A phenylalanine, its broad aromatic ring carried on a strand near the N terminus, stands out in this site on a cupin domain-containing protein from Actinomycetes. Much of the site consists of hydrophobic strand residues, with polar and charged groups among them and in the adjoining loops.

Target sequence: MQELHPIGNKVLFENELVRVWQVDLDSREELPLHQHEVPYLVMHQTDGHLGVADADGSRARDVAADTFEWHAVGELHALTNLGDARYRNLLIELRTLRSNP

The binder is a nanobody (VHH), which starts as: DVQLQESGGGSVQAGGSLTLSCTASGLISDLIVNGWYRQAPGKERELIATIIPYDVTLYKDSVQGRFIITRDNTGDNTKSTVTLQMNRLKPEDTAVYYCNTYDIETQKDTWGQGTRVTVSS

Folding the sequences together gives this model.
Amino acid sequence: MQELHPIGNKVLFENELVRVWQVDLDSREELPLHQHEVPYLVMHQTDGHLGVADADGSRARDVAADTFEWHAVGELHALTNLGDARYRNLLIELRTLRSNP
Amino acid sequence: DVQLQESGGGSVQAGGSLTLSCTASGLISDLIVNGWYRQAPGKERELIATIIPYDVTLYKDSVQGRFIITRDNTGDNTKSTVTLQMNRLKPEDTAVYYCNTYDIETQKDTWGQGTRVTVSS
Repeated sequence: MQELHPIGNKVLFENELVRVWQVDLDSREELPLHQHEVPYLVMHQTDGHLGVADADGSRARDVAADTFEWHAVGELHALTNLGDARYRNLLIELRTLRSNP
Repeated sequence: DVQLQESGGGSVQAGGSLTLSCTASGLISDLIVNGWYRQAPGKERELIATIIPYDVTLYKDSVQGRFIITRDNTGDNTKSTVTLQMNRLKPEDTAVYYCNTYDIETQKDTWGQGTRVTVSS
């Protein structure tokens, strides 16, 4: 049974509707296996070359600074900085159950 | 120092609309969370709408679809105006409304003094 870890490095802000995390990974650091229990947004603060590992395997992807991504609830994965530069994002948990576009 | 000036409260009949305004001055960073809270008589203060960086908005279920939070920077990056458009008001919306500003980078949390809204049937 794998242990679950926090979804980010530290909590920066929290109210009843959102929780904002800092994700901050040096080269080859891992945000170990974690599960997202609410929908969330990722706001990339830097460019990144990232490894995502989940039950289906591992894959690499590139992300650009100043872009964002929507993510549904339930993802269970680990995130690794595969790049040579430090990677940072803001991870924003949407604490409502009815986050509709 | 961040300072907040709230305005726009008052009395309205059920079904009417009001617009609340909150102007923040003395802002230092770009990563600002704003919230509108309300406190009805005999109740705890509750968050009803929030706007976070990149203007993502979220609402408590009781106001979703009726209230709209927006944020406008006036071209001076030390000031911001946050607005709560309240439509189809109900007597249950009667409360004192507070704006809140939180700067993620400095961790500075600032509250307005409150603006009374009364909705009569």

No binding was measured here, and every structure and effect comes from a predictive model. Numbering is sequential along each chain, not by an antibody scheme, and residues belong to the binder unless marked as the target's.

At the start, that ring, target Phe13, meets Val33 of CDR1 and Tyr102 of CDR3. CDR2 covers a hydrophobic patch that includes target Val18, Leu41 and Ile92, while framework Leu47 rests on target Asn15, Glu16 and Leu17. Each trial mutates the best design so far, called the parent sequence, and is compared with it.

## Trial 1

Problem: What does p.Leu31Phe/p.Thr50Ala/p.Tyr54Ile/p.Tyr102Asp, spanning all three CDRs, do to the complex?

Solution: Predicted binding is greatly reduced. In the parent sequence, Leu31, Tyr54 and Tyr102 touch target Leu90, Met43 and Phe13 respectively, and Thr50 hydrogen-bonds to target Asn15. Alanine lacks the hydroxyl for that bond and aspartate is a poor partner for a phenyl ring, but the variant cannot be placed reliably, so these are only suspects.

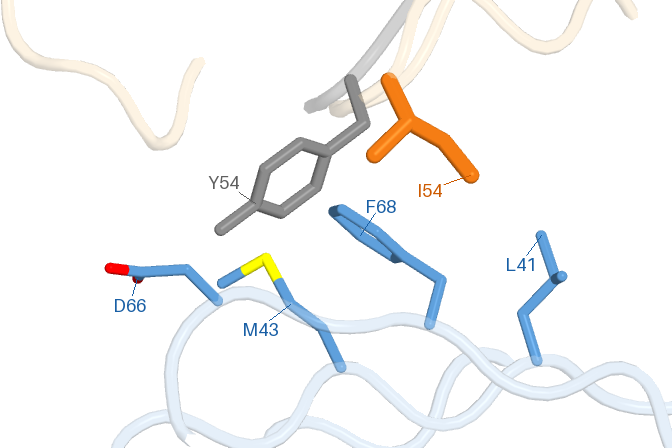
The p.Tyr54Ile site, with the old side chain gray, the new one orange, and target Leu41, Met43, Asp66 and Phe68 blue. Throughout, dashed lines are the polar contacts of just the one model drawn; the discussion ignores those that don't recur across predictions.

## Trial 2

Problem: Does shortening a CDR3 acid with p.Glu105Asp matter?

Solution: Predicted binding is essentially unchanged. Neither side chain keeps a lasting contact with the target, and the charge is conserved. The parent sequence stays.

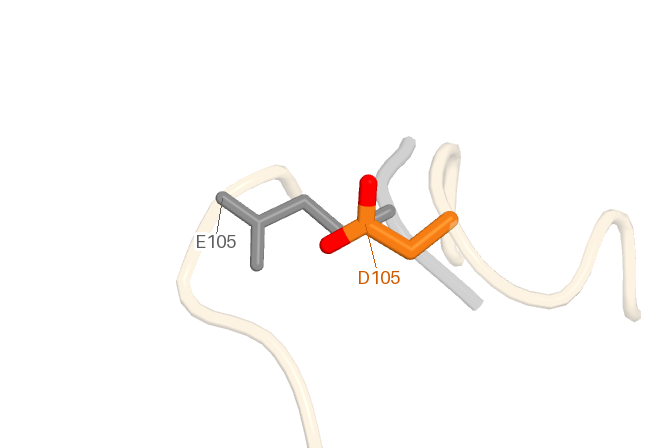
The p.Glu105Asp site, with no target residue near enough to draw.

## Trial 3

Problem: How does p.Leu31Ile/p.Ile32Tyr/p.Pro53Ile/p.Tyr54Phe fare in CDR1 and CDR2?

Solution: It underperforms badly in silico, and no dependable binding mode emerges. Leu31 and Tyr54 originally meet target Leu90 and Met43, whereas Ile32 and Pro53 have no stable partner. Changed branching and the loss of a rigid proline may reshape the loops, even though they remain largely hydrophobic.

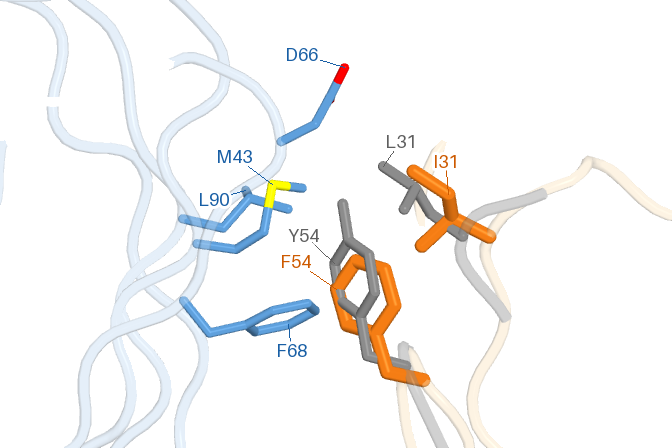
The p.Leu31Ile/p.Tyr54Phe sites with target Met43, Asp66, Phe68 and Leu90.

## Trial 4

Problem: What follows from rewriting CDR2 with p.Thr50Leu/p.Ile52Asp/p.Val56Gly/p.Leu58Ile?

Solution: This is expected to be a far weaker binder, and its placement is uncertain. In the parent sequence, Ile52 lies on target Val18 and Ile92, Val56 on target Leu41, and Leu58 on target Leu17, Val18 and Leu94. Burying aspartate here would probably be costly, as might removing the Val56 side chain and the Thr50 hydrogen bond.

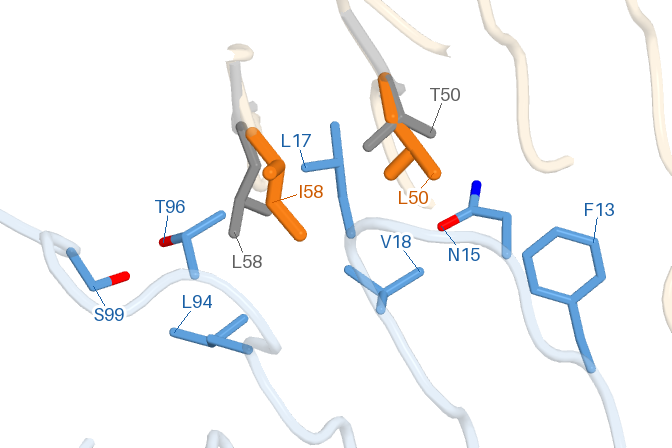
The p.Thr50Leu/p.Leu58Ile sites, overlaid on the earlier pose, with target Asn15, Leu17, Val18 and Leu94.

## Trial 5

Problem: How does the complex respond to p.Leu31Val/p.Pro53Glu/p.Val56Asp/p.Tyr102Leu?

Solution: Predicted affinity decreases sharply. With no trustworthy structure, the cause can only be inferred: CDR2 gains two acids, one where Val56 meets hydrophobic target Leu41, while the side chains facing target Leu90 and Phe13 both shrink.

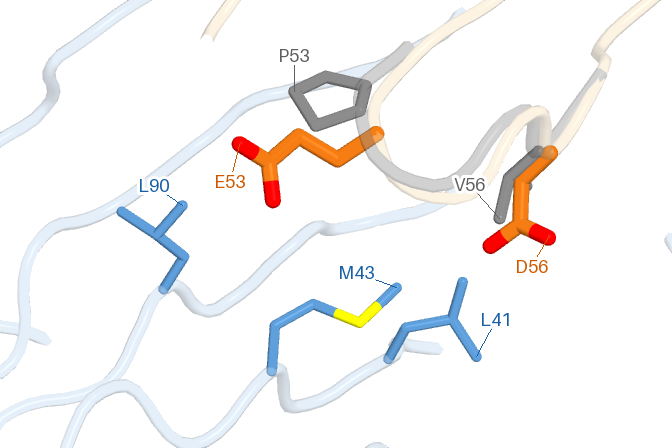
The p.Pro53Glu/p.Val56Asp sites, overlaid on the earlier pose, with target Leu41, Met43 and Leu90.

## Trial 6

Problem: What happens when p.Ile52Val removes one carbon from CDR2?

Solution: Predicted affinity increases, and Val52 enters the parent sequence. Like isoleucine, valine sits against target Val18 and Ile92, so the smaller branched group may simply fit more comfortably. The gain comes despite losing the backbone hydrogen bond from Leu47 to target Glu16 and the salt bridge from framework Asp61 to target Arg98.

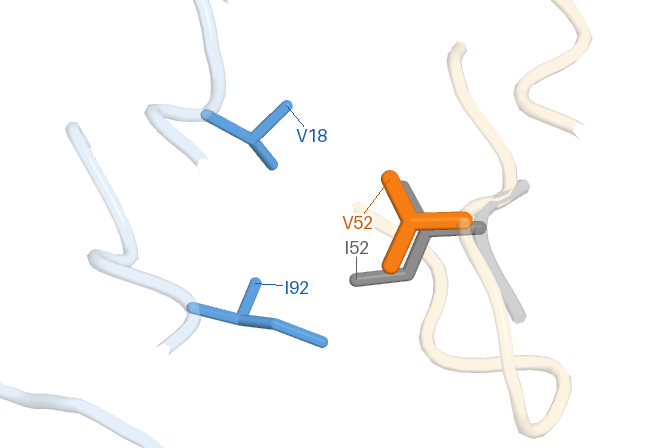
The p.Ile52Val site with target Val18 and Ile92.

## Trial 7

Problem: Does p.Tyr54Met, trading a CDR2 ring for a flexible chain, make a difference?

Solution: It performs about equally in silico and is not kept. Methionine retains tyrosine's contact with target Met43 and also reaches target Leu41 and Phe68. Touching more residues evidently need not make a better design.

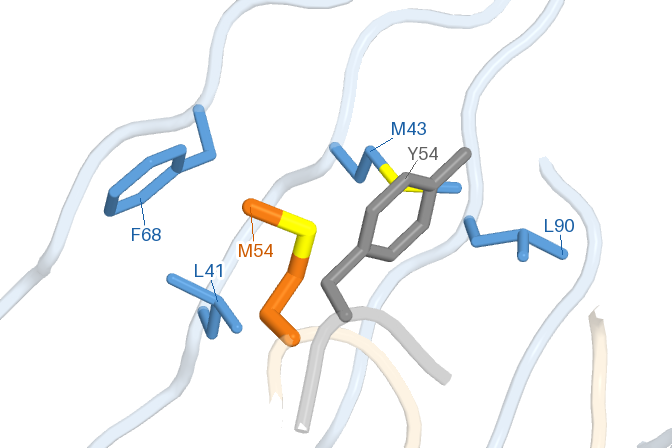
The p.Tyr54Met site with target Leu41, Met43, Phe68 and Leu90.

## Trial 8

Problem: What is the effect of p.Leu31Val/p.Thr50Tyr/p.Val52Phe/p.Pro53Phe?

Solution: The set is predicted to destabilize the complex severely, leaving no convincing pose. Three rings replace compact CDR2 residues: Thr50 at target Asn15, Val52 at target Val18 and Ile92, and Pro53, which grazes that same isoleucine. Crowding is plausible, though shortening Leu31 beside target Leu90 may contribute.

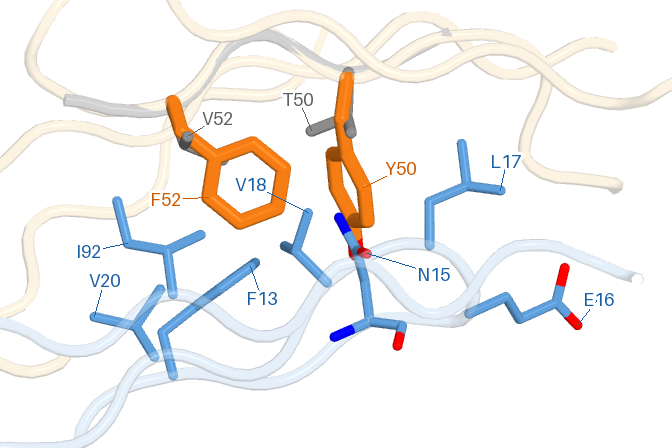
The p.Thr50Tyr/p.Val52Phe sites, overlaid on the earlier pose, with target Phe13, Asn15, Val18 and Ile92.

## Trial 9

Problem: How does p.Tyr102Arg in CDR3 compare with the parent sequence?

Solution: The variant is expected to be a weaker binder. Arginine still lies against target Phe13, and Gln107 gains a hydrogen bond to the backbone of target Leu12. A flexible, charged chain probably suits this nonpolar spot less well than an aromatic ring does.

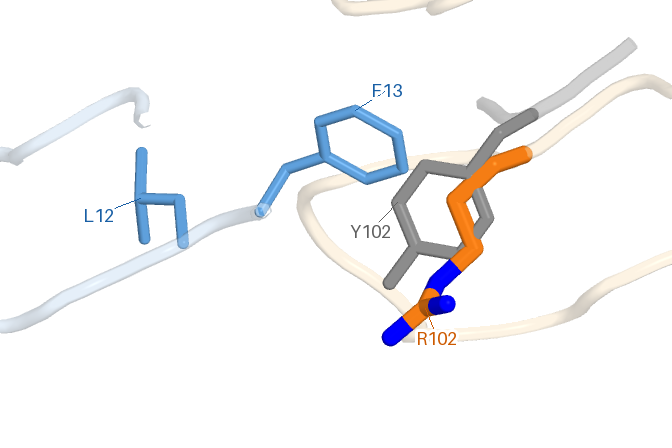
The p.Tyr102Arg site with target Leu12 and Phe13.

## Trial 10

Problem: What does a larger CDR2 ring, p.Tyr59Trp, do?

Solution: Predicted affinity holds roughly level, and tyrosine stays. Tyr59 only brushes target Leu17, and tryptophan does little more against target Leu17 and Asn100, so its extra surface seems to go unused.

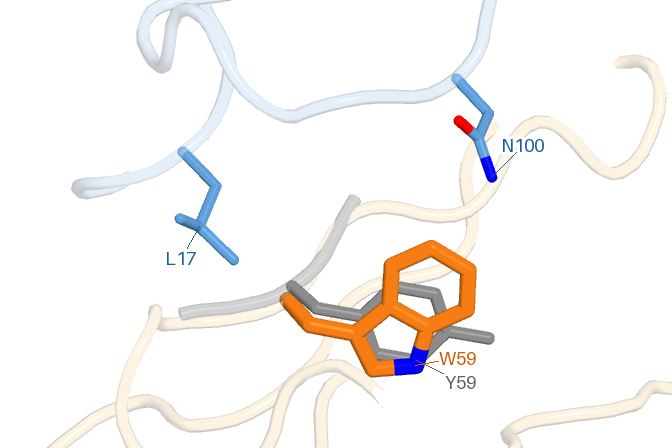
The p.Tyr59Trp site with target Leu17 and Asn100.

## Trial 11

Problem: What comes of replacing two tyrosines through p.Tyr54Pro/p.Tyr102Phe?

Solution: The pair is predicted to stabilize the complex, and both are carried forward. Position 54 moves from target Met43 to Phe68, while Phe102 keeps a ring on target Phe13. Leu31 takes up target Met43, Val56 exchanges target Leu41 for Trp70, and framework Lys60 forms a salt bridge with target Glu16. Proline may stiffen CDR2, and phenylalanine has no hydroxyl to bury, but their effects cannot be separated.

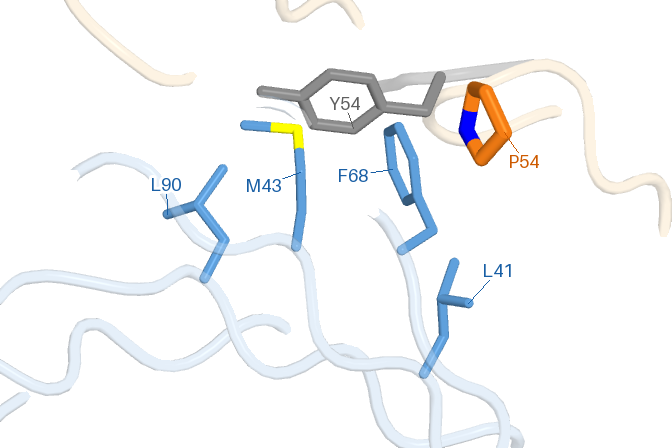
The p.Tyr54Pro site with target Leu41, Met43, Phe68 and Leu90.

## Trial 12

Problem: Where does p.Leu31Arg/p.Tyr59Arg/p.Phe102Leu/p.Ile104Pro take the design?

Solution: Predicted binding is drastically reduced, and the new contacts cannot be read reliably. Arginine brings charge to where Leu31 meets target Met43 and Leu90, whereas Tyr59 has little contact to lose. CDR3 gives up its ring on target Phe13, and proline could distort it where Ile104 meets target Leu12 and Leu90.

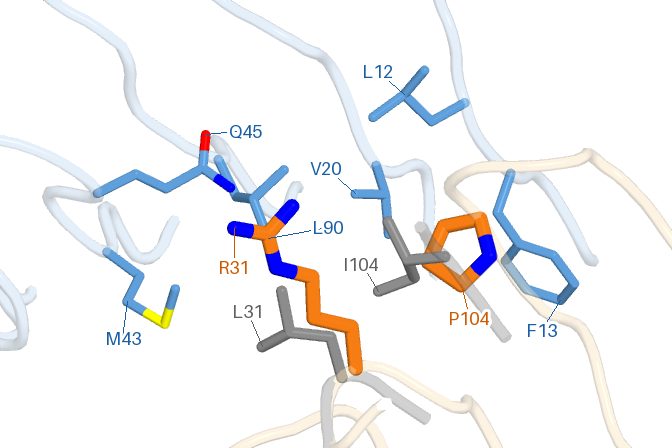
The p.Leu31Arg/p.Ile104Pro sites, overlaid on the earlier pose, with target Leu12, Val20, Met43 and Leu90.

## Trial 13

Problem: How does p.Tyr59Asp/p.Asn100Gln/p.Glu105Leu/p.Gln107Glu, mostly in CDR3, fare?

Solution: It outperforms the parent sequence in silico and replaces it. Gln100 reaches target Phe13, where the shorter asparagine has no steady partner. Position 107 trades a hydrogen bond to the backbone of target Leu12 for packing on that residue and a salt bridge with target Lys10. Asp59 only skims target Leu17 and Arg98, as Leu105 does target Gln45.

Elsewhere, Thr50, Pro53 and Val56 gain target Val18, Phe68 and Leu41 respectively, while Ile104 leaves target Leu12. Fuller coverage of the strands may explain the gain, but no single mutation can claim it.

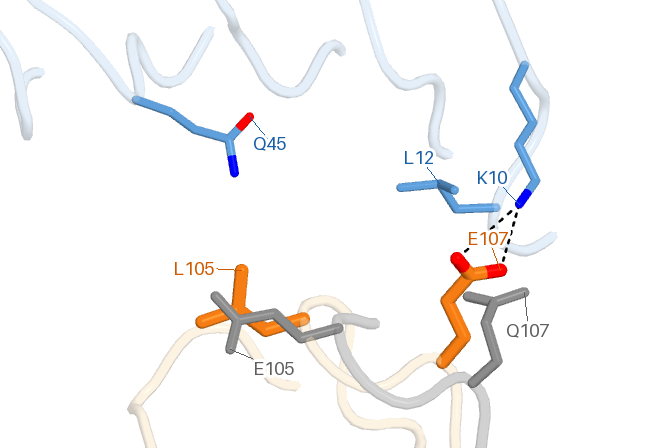
The p.Glu105Leu/p.Gln107Glu sites with target Lys10, Leu12 and Gln45.

## Trial 14

Problem: What happens when p.Val52Tyr/p.Asp59Tyr puts two tyrosines in CDR2?

Solution: Predicted affinity decreases steeply, and the binder shifts. Tyr52 hydrogen-bonds to the backbone of target Leu17 and contacts target Leu17, Val18 and Leu94, leaving target Ile92. Tyr59 grazes target Leu97. Val33 slides from target Phe13 to Leu17, and both Leu47 and Thr50 lose target Asn15. Since earlier parent sequences tolerate Tyr59, bulk at 52 is the likelier cause.

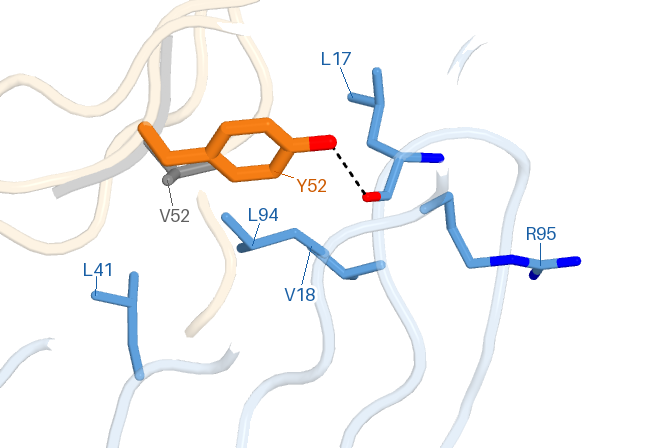
The p.Val52Tyr site, with the old binder overlaid on the new pose, beside target Leu17, Val18, Leu41 and Leu94.

## Trial 15

Problem: What does p.Thr57Gly/p.Phe102Leu do in CDR2 and CDR3?

Solution: A weaker binder is expected. Phe102 spans target Leu12 and Phe13, but leucine holds only the latter. Glycine loses threonine's faint touch on target Ser99 and may loosen CDR2, so either mutation could be responsible.

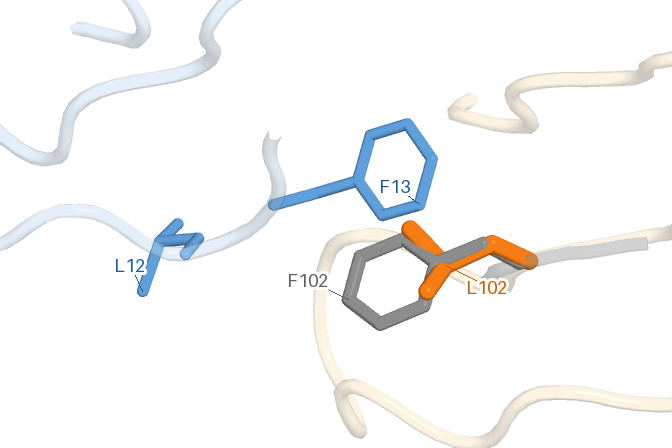
The p.Phe102Leu site with target Leu12 and Phe13.

## Trial 16

Problem: How do the nonpolar swaps p.Leu58Pro/p.Ile104Val affect the complex?

Solution: They are predicted to destabilize it. In CDR2, Pro58 keeps target Leu17 and gains target Val18 but gives up target Leu94 and Leu97. In CDR3, Val104 retains target Leu90 but not Val20. Val56 also loses target Leu41. Both replacements appear too short to span their patches.

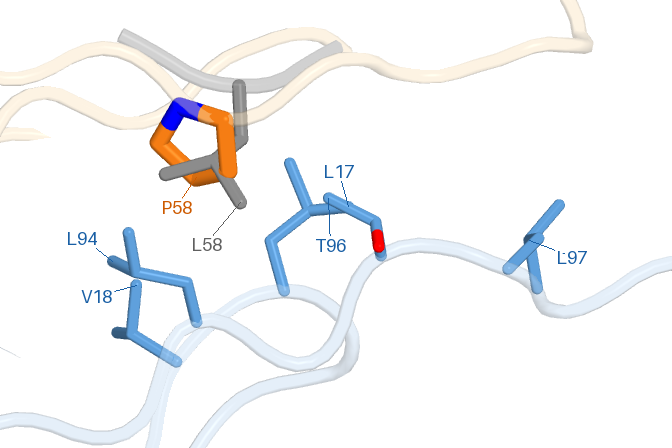
The p.Leu58Pro site with target Leu17, Val18, Leu94 and Leu97.

## Trial 17

Problem: What results from p.Val33Phe/p.Pro53Phe/p.Leu58Met/p.Ile104Val?

Solution: In silico, it underperforms by a wide margin. Phe33 adds target Val20 to its contact with target Phe13, and Phe53 keeps target Phe68 while swapping target Ile92 for Met43. Met58 loses target Leu97. Val104 leaves target Val20 and Leu90 and merely brushes target Leu12, on which Glu107 no longer rests. The new rings apparently fail to offset the lost packing.

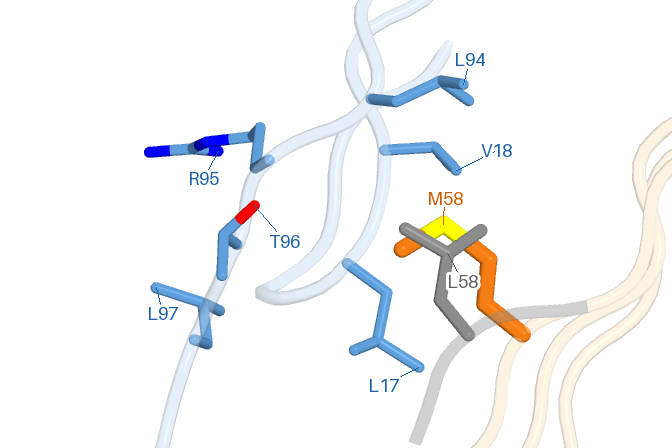
The p.Leu58Met site with target Leu17, Val18, Leu94 and Leu97.

## Trial 18

Problem: How does p.Val33Arg/p.Val52Ile, a CDR1 mutation with a CDR2 reversion, compare?

Solution: Predicted binding is much reduced, with no credible docking arrangement. Ile52 fits against target Val18 and Ile92 in the starting design, if less favorably than valine. Suspicion therefore falls mainly on the long, charged arginine replacing a small side chain beside target Phe13.

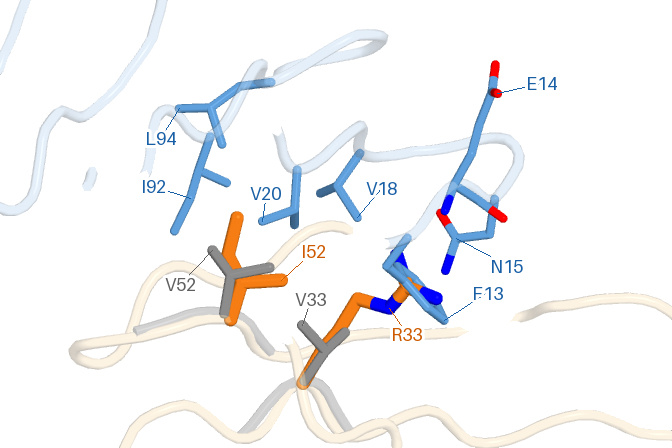
The p.Val33Arg/p.Val52Ile sites, overlaid on the earlier pose, with target Phe13, Val18, Val20 and Ile92.

## Trial 19

Problem: What does exchanging a CDR3 acid for a hydroxyl with p.Glu107Ser do?

Solution: Predicted binding is about the same, and the parent sequence is retained. Serine loses both the salt bridge with target Lys10 and the packing on target Leu12. These contacts seem to add little, perhaps because water competes well for the charged groups.

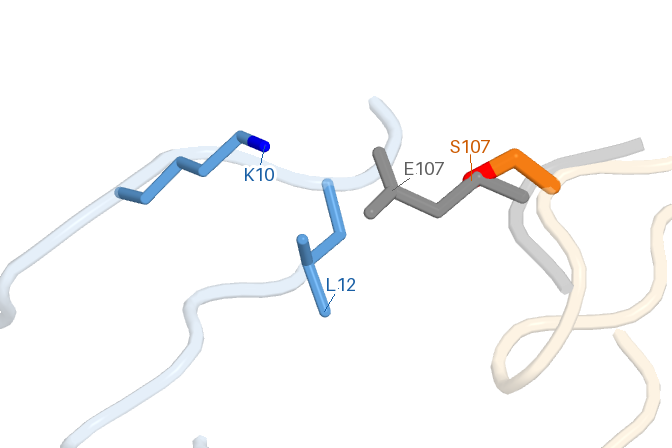
The p.Glu107Ser site with target Lys10 and Leu12.

## What the target wants

The best design comes from trial 13 and is expected to be a far stronger binder than the start. It carries p.Ile52Val/p.Tyr54Pro/p.Tyr59Asp/p.Asn100Gln/p.Tyr102Phe/p.Glu105Leu/p.Gln107Glu.

Final sequence: DVQLQESGGGSVQAGGSLTLSCTASGLISDLIVNGWYRQAPGKERELIATIVPPDVTLDKDSVQGRFIITRDNTGDNTKSTVTLQMNRLKPEDTAVYYCQTFDILTEKDTWGQGTRVTVSS

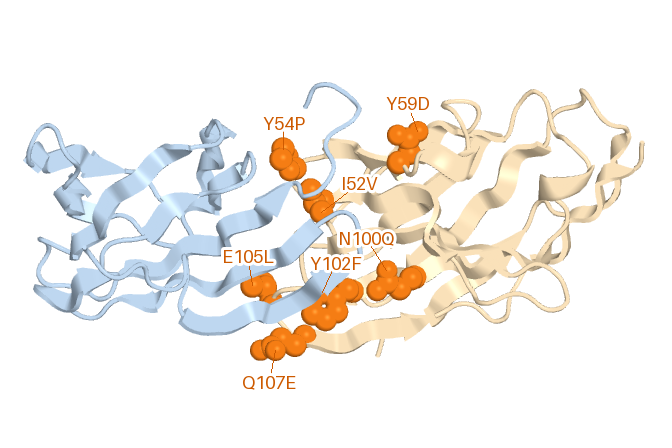
The whole final complex, target pale blue and binder pale orange, with side chains that differ from the start as orange spheres.

The predictions favor a closely fitted, mostly hydrophobic face. Around target Phe13, they favor an aromatic ring at 102, accompanied by compact Val33 and by Gln100. Against target Val18 and Ile92, they favor a small branched residue at 52, where valine is the only gain traced to one mutation. Nearby, Thr50 hydrogen-bonds to target Asn15, and prolines at 53 and 54 meet target Phe68, although 54 accepts several shapes.

Aliphatic side chains complete the modelled interface: Leu31 on target Met43, Val56 on target Leu41 and Leu94, Leu58 across target Leu17, Leu94 and Leu97, and Ile104 on target Val20 and Leu90. Positions 59, 105 and 107 appear more forgiving and can carry an acid.

The predictions argue against charge at 102 and, on the less direct evidence of combined mutations, against charge at 31, 33, 52 or 56, large rings at 50, 52 or 53, and shorter side chains at 58 or 104.